An alanine near the end of a helix sits at the heart of this site, its small side chain leaving room for a binder to approach the backbone. Around it lie leucines, more alanines and several arginines. The target is a transcriptional regulator from Azospirillum sp., possibly just one domain, and the binder is a 117-residue nanobody, numbered sequentially rather than by an antibody scheme.

Target sequence: MKDEALSMAISKAGGVTRLAEALGITTEAVYQWERCPQRRVLAVVAATGGKVKAYQLRPDLYPAPAPRKRRAPLDTPKQQSAQP

Starting nanobody: QVQLQESGGGLVQAGGSLRLSCKASGIIVSKYPMTWYRQAPGKERELVALIDILGNEVTVDSVKGRFTISRDNVQNTVYLEMNNLKPEDTAVYYCNAWSDRYNEEYWGQGTQVTVSS

Co-folded model of the target and the binder:
Amino acid sequence: MKDEALSMAISKAGGVTRLAEALGITTEAVYQWERCPQRRVLAVVAATGGKVKAYQLRPDLYPAPAPRKRRAPLDTPKQQSAQP
Amino acid sequence: QVQLQESGGGLVQAGGSLRLSCKASGIIVSKYPMTWYRQAPGKERELVALIDILGNEVTVDSVKGRFTISRDNVQNTVYLEMNNLKPEDTAVYYCNAWSDRYNEEYWGQGTQVTVSS
């Protein structure tokens, strides 16, 4: 079952084929995603023109902006096994 | 073989500007998503900015509005334009190209950026 934020991101990027082209991956890879892979989050954000945000795609990795004047620090996704 | 060579780093006062260059050979920069990373001493490497194959760009929140990634296909070069630099931006900056389709990932050796207050 495909994640809602990922489905929205695919739509805002112009479809599966266009997203795959932007990222240099196959359409089969995109079809197999159940949620946005950790190391693809910012690339997917870019492909949507920023219309879908990192914290929407992977809230476990990117905290939503705080409602105060200071945001919680955002860092590179903190998955030691996922870092290249 | 593939090489990514960063240049343009240096020492700059806070509020200053630098433009980093990443000249590629062995690949065509417009055929790969291209990324700038940085690593400060004692910290993990972090993504800073990305430009994808179709030209879509993103920067991380900590540099939003101050850094811009761009690409010159004629010179086969990716740039990071850094404005309003802060001491927190002090790091080694690395250029990266990747393709899951070809199971490839390439890194430059890095260029040092030091921002004094």

All structures and changes in binding described here are computed, and none is measured.

That alanine is the target's Ala22. The nanobody's CDR2 packs against it and against a second helix bearing Leu42, Ala43, Ala46 and Ala47, while CDR3 reaches Arg40 and the loop around Ile25. Mutations are always in the nanobody, and each mutant is made from the running best and compared with it.

We begin with V58A, which trims a CDR2 valine resting on the target's Leu42 and Ala46. Predicted binding is far weaker. No reliable bound arrangement emerges, so we can only infer that the starting interface needs the valine's nonpolar bulk.

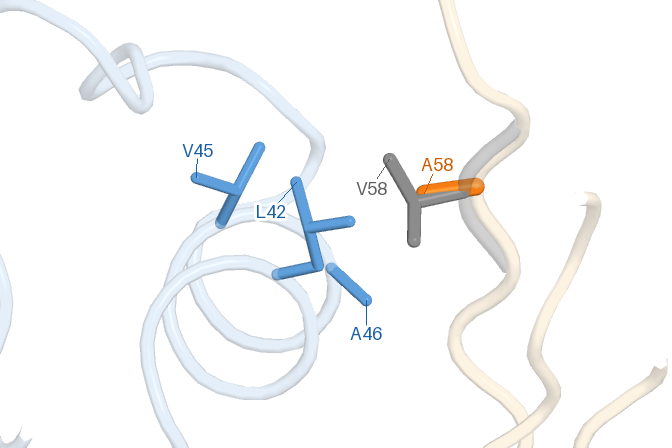
V58A overlaid on the earlier pose near Leu42 and Ala46, with the old side chain gray, the new one orange and target residues blue. In every panel, a dashed line is a polar contact in that particular model; a bond that most other predictions lack is treated as absent in the text.

W98E puts an acid in place of the CDR3 tryptophan lying against the target's Arg40. The result is a large predicted loss, and the complex is too uncertain to read. Glutamate could pair with an arginine, but here that possibility apparently does not repay the loss of a broad ring.

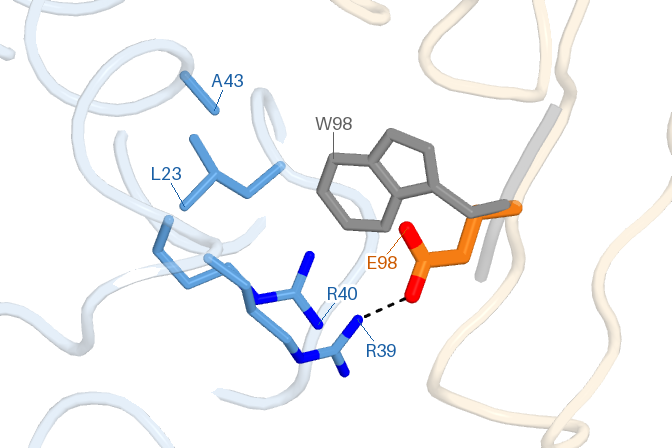
W98E beside the target's Leu23, Arg39 and Arg40.

In CDR2, Leu54 lies across the target's Arg18, Glu21 and Ala22, and L54K gives it a positive charge. This mutant ranks far worse and finds no convincing placement. Charged residues have nonpolar stems, and leucine may suit the stems of Arg18 and Glu21 better than lysine suits their mixed charges.

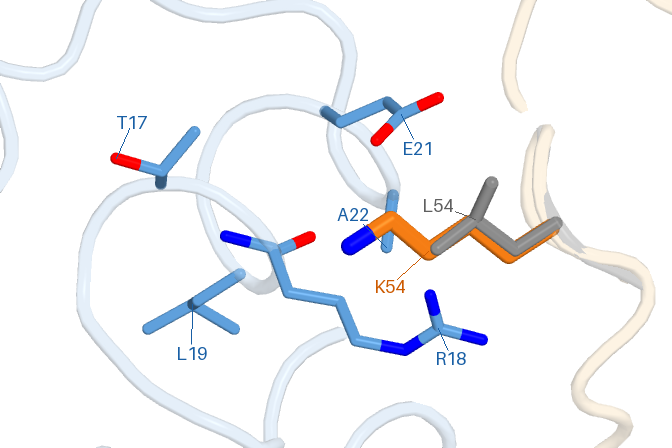
L54K overlaid on the earlier pose near Arg18, Glu21 and Ala22.

D52L/E57T changes two CDR2 acids: Asp52, which contacts the target's Ala22, and Glu57, which only grazes Ala46. Predicted affinity decreases sharply. With no dependable structure and two simultaneous changes, we cannot assign the loss to either.

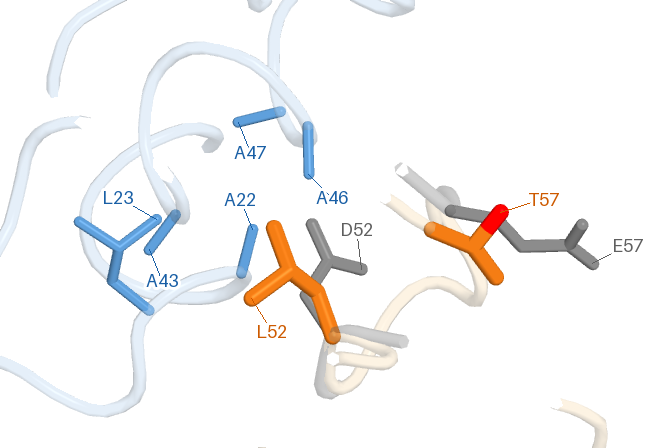
D52L/E57T with the target's Ala22, Leu23, Ala43, Ala46 and Ala47.

L54Q offers a neutral amide in place of the leucine covering Arg18, Glu21 and Ala22. The mutant is predicted to bind much more weakly, and its position on the target is unresolved. Lysine's charge is therefore unlikely to be the whole problem, since a neutral polar group also fares badly.

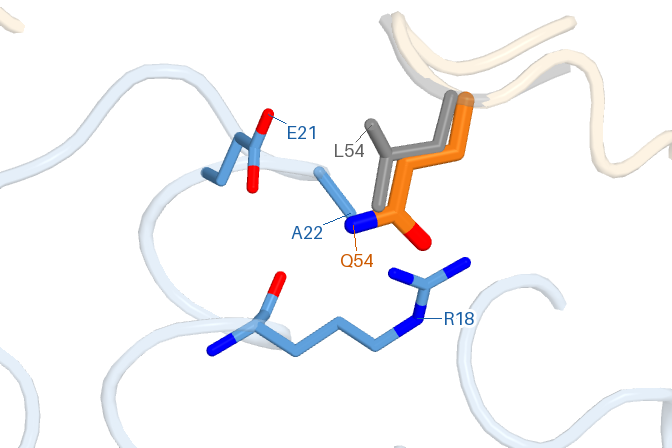
L54Q overlaid on the earlier pose near Arg18, Glu21 and Ala22.

I53S/L54M replaces the same leucine along with Ile53, which leans on the target's Ala22 and forms a backbone-to-backbone hydrogen bond with it. The pair ranks far worse, without a trustworthy complex. Serine gives up nonpolar surface and methionine is more flexible than leucine, so either could contribute.

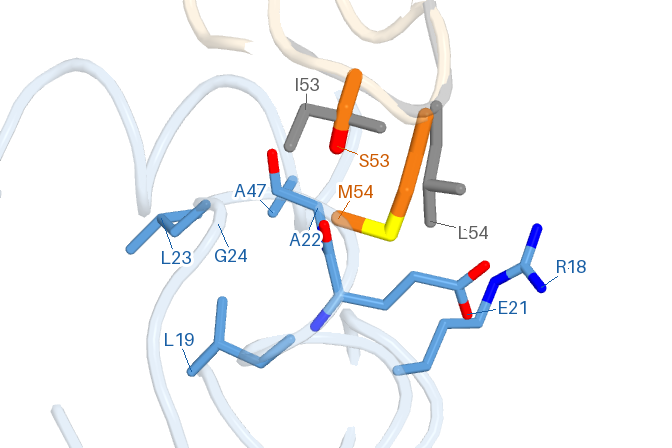
I53S/L54M overlaid on the earlier pose near Arg18, Glu21, Ala22 and Leu23.

V58A/R101K shortens the valine on Leu42 and Ala46 and swaps a CDR3 arginine that brushes the target's Gly24 and Thr26. There is a large predicted loss, with no settled binding mode. V58A alone does the same, so we learn little about the lysine.

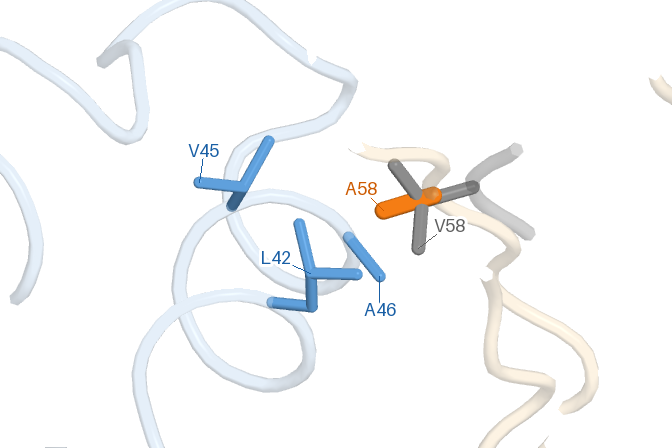
The V58A site of V58A/R101K, with Leu42, Val45 and Ala46.

L54I/E105I exchanges the leucine over Arg18, Glu21 and Ala22 for its isomer, and replaces a CDR3 glutamate that has no lasting target contact. Predicted binding is much weaker, and no clear docking is found. Isoleucine branches closer to the backbone and may fit poorly, although the second mutation cannot be excluded as the cause.

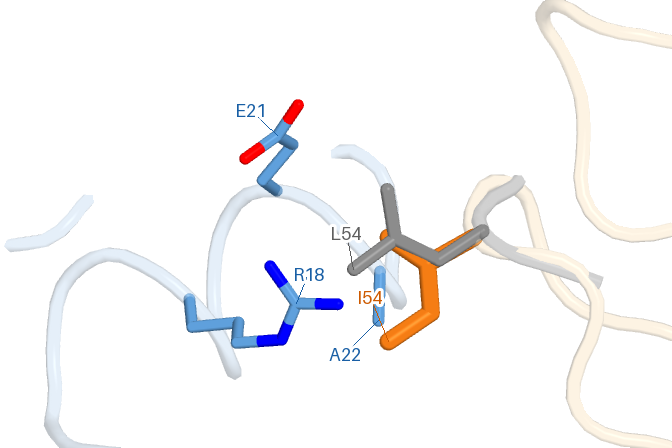
The L54I site of L54I/E105I, overlaid on the earlier pose near Arg18, Glu21 and Ala22.

D52L/N56Q, still on the starting design, replaces the aspartate against Ala22 and lengthens the CDR2 asparagine on the target's Ala46 and Ala47. Predicted affinity increases, and this becomes the running best. Leu52 now touches Ala22, Leu23, Ala43, Ala46 and Ala47, spanning both helices, while Gln56 keeps the asparagine's partners. The nanobody's Leu50 also reaches Leu42, and Trp98 reaches Leu23. Leucine plausibly suits this nonpolar patch better than a charge does. Yet D52L ranks far worse when paired with E57T, so its partner matters and the credit belongs to the pair.

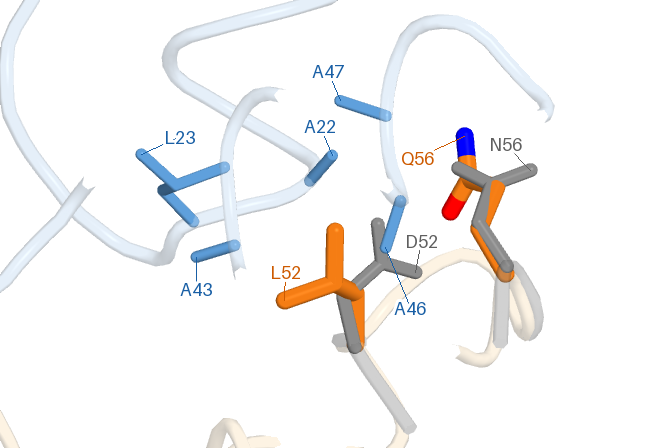
D52L/N56Q among the target's Ala22, Leu23, Ala43, Ala46 and Ala47.

P33V/S99N alters a CDR1 proline on the target's Leu23 and a CDR3 serine with no persistent contact. It brings a predicted gain, and both mutations are carried forward. Val33 stays on Leu23, and Asn99 meets Gly24. The backbones of the nanobody's Asp100 and Arg101 now hydrogen-bond to that of Gly24, and Asp100 adds a salt bridge to Arg39. CDR3 seems better seated on the target loop, though we cannot say which mutation is responsible.

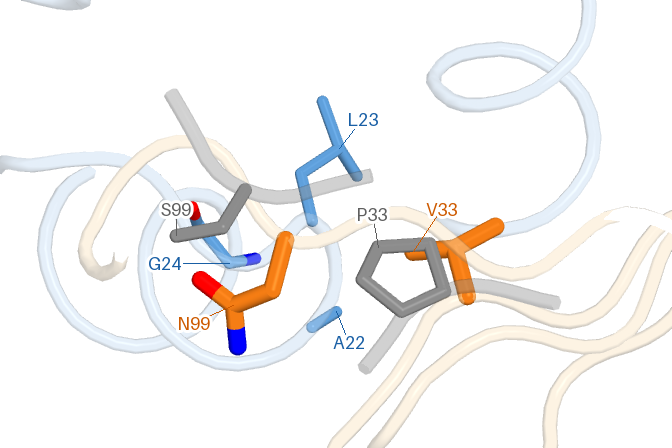
P33V/S99N near the target's Ala22, Leu23 and Gly24.

L54H brings an imidazole ring to the leucine's place over Arg18, Glu21 and Ala22. It ranks far worse than the running best. His54 retains Glu21 and Ala22 but loses Arg18, while the nanobody's Arg101 gains packing against Gly24 and Ile25. A flat, polar ring probably covers this stretch of helix less well.

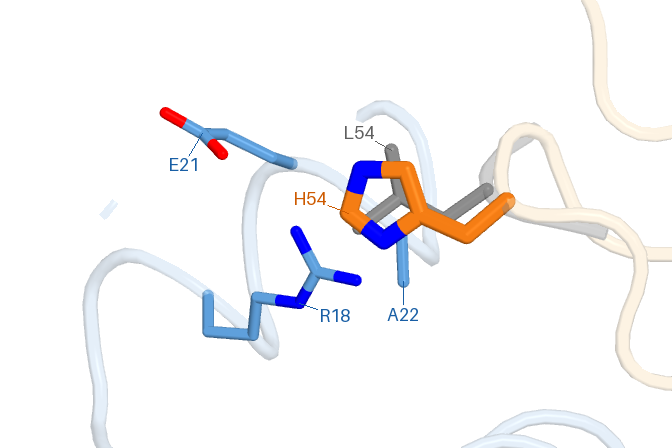
L54H beside the target's Arg18, Glu21 and Ala22.

V58A now trims the valine on Leu42 and Ala46 in a nanobody carrying D52L/N56Q and P33V/S99N. This time the mutant is predicted to bind more tightly, and it becomes the running best. Ala58 keeps both partners, and Arg101 loses a hydrogen bond to the backbone of the target's Ile25, so the contacts do not explain the gain. Perhaps firmer packing nearby makes the valine's bulk dispensable. Notice that one mutation can have opposite effects in different backgrounds.

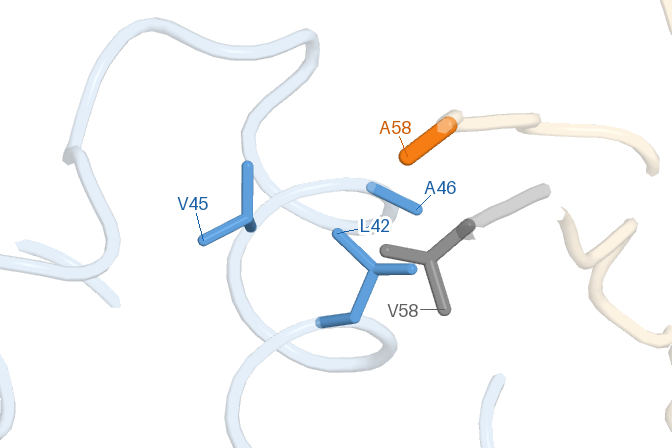
V58A with the target's Leu42, Val45 and Ala46.

W98E is applied to this design, where the tryptophan touches the target's Leu23 and Arg40. Predicted binding is stronger, and the mutation is kept. Glu98 gives up both contacts and forms a salt bridge with Arg39, while Asn99 no longer packs against Gly24. With the rest of the interface better anchored, the nanobody can probably afford to trade the ring for a charge pair, which the starting design apparently cannot.

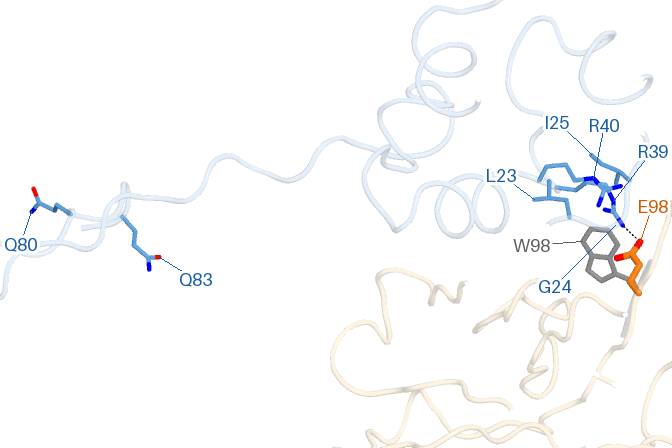
W98E near the target's Leu23, Arg39 and Arg40.

L50A/L54F shrinks the CDR2 leucine on the target's Leu42 and Ala43 and enlarges the one on Arg18, Glu21 and Ala22. Predicted affinity decreases greatly. Phe54 keeps all three partners, but Ala50 holds no stable contact. Leu52 also loses Leu23 and Ala58 loses Ala46, although Arg101 gains packing on Gly24. The central packing seems to loosen, whether from a gap at position 50, a bulky ring at 54, or both.

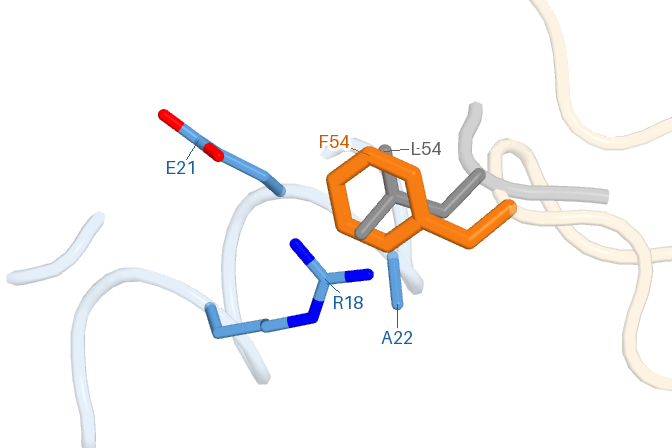
The L54F site of L50A/L54F, with Arg18, Glu21 and Ala22.

E57D shortens the glutamate that skims the target's Ala46. Predicted binding is essentially unchanged, and the running best stays. Aspartate makes the same marginal contact, suggesting that length matters little here.

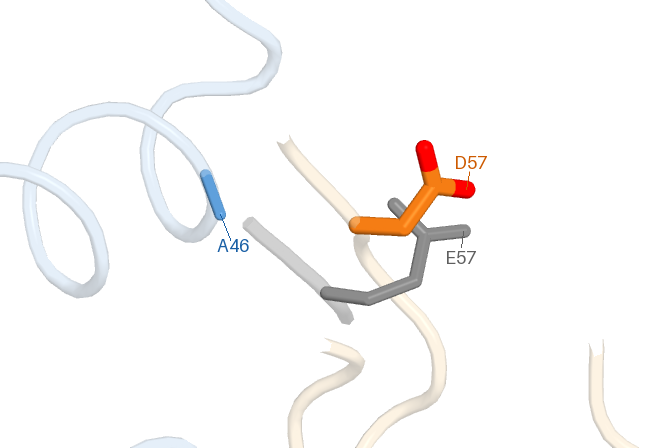
E57D next to the target's Ala46.

L52E/L54E puts acids in place of the leucine spanning both helices and the leucine over Arg18, Glu21 and Ala22. A large predicted loss follows, with no credible bound structure. Burying a charge among alanines is costly, and Glu54 might be repelled by the target's Glu21, but the two effects cannot be separated.

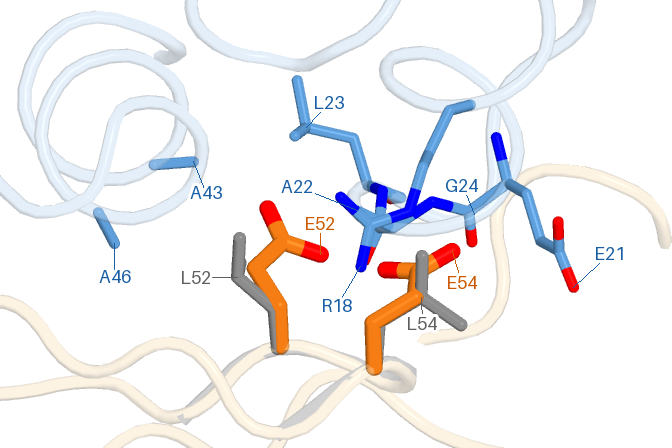
L52E/L54E overlaid on the earlier pose near Arg18, Glu21, Ala22, Leu23, Ala43 and Ala46.

E57I substitutes a branched nonpolar side chain for the glutamate at the edge of Ala46. It ranks about the same and is not kept. Isoleucine also makes only glancing contact, so in this background the position seems largely indifferent to charge.

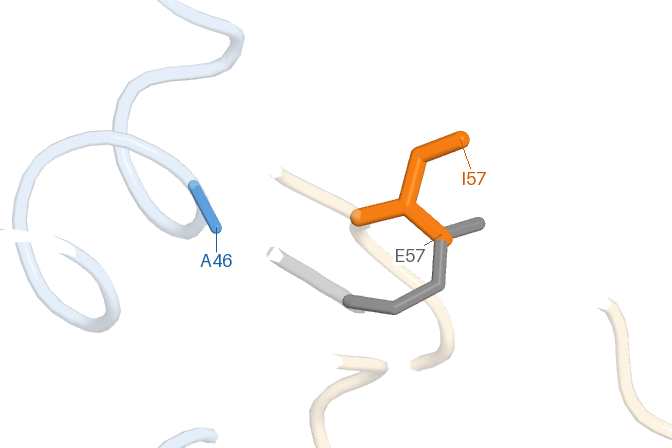
E57I next to the target's Ala46.

The overall best carries P33V/D52L/N56Q/V58A/W98E/S99N. It ranks far better than the starting nanobody, and its interface is predicted with confidence.

Final nanobody: QVQLQESGGGLVQAGGSLRLSCKASGIIVSKYVMTWYRQAPGKERELVALILILGQEATVDSVKGRFTISRDNVQNTVYLEMNNLKPEDTAVYYCNAENDRYNEEYWGQGTQVTVSS

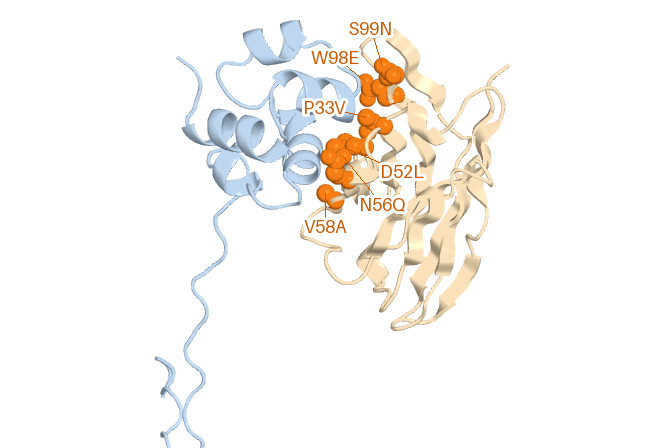
The final complex, with the target pale blue, the nanobody pale orange and side chains that differ from the start as orange spheres.

For this target, the predictions favor an aliphatic center. The nanobody's Leu52 spans the alanine-rich surface of both helices, with Gln56 beside it on Ala46 and Ala47. Val33 covers the target's Leu23, while Leu50 and the framework's Leu47 cover Leu42. Ile53 holds Ala22 through packing and a backbone hydrogen bond. Position 54 favors leucine, since every mutant that replaces it ranks far worse, although only lysine, glutamine and histidine are tested alone.

At the rim, the predictions favor acids facing the target's arginines, with Glu98 on Arg39 and Asp100 on Arg40, and backbone hydrogen bonds from positions 100 and 101 to Gly24. Position 57 tolerates either acid or isoleucine in the improved design. They argue against polar or charged residues at 54 and, less directly, against a charge at 52 or a small residue at 50. Alanine at 58 and glutamate at 98 are favored only once the surrounding interface has improved, and both are best avoided as lone changes to the starting design.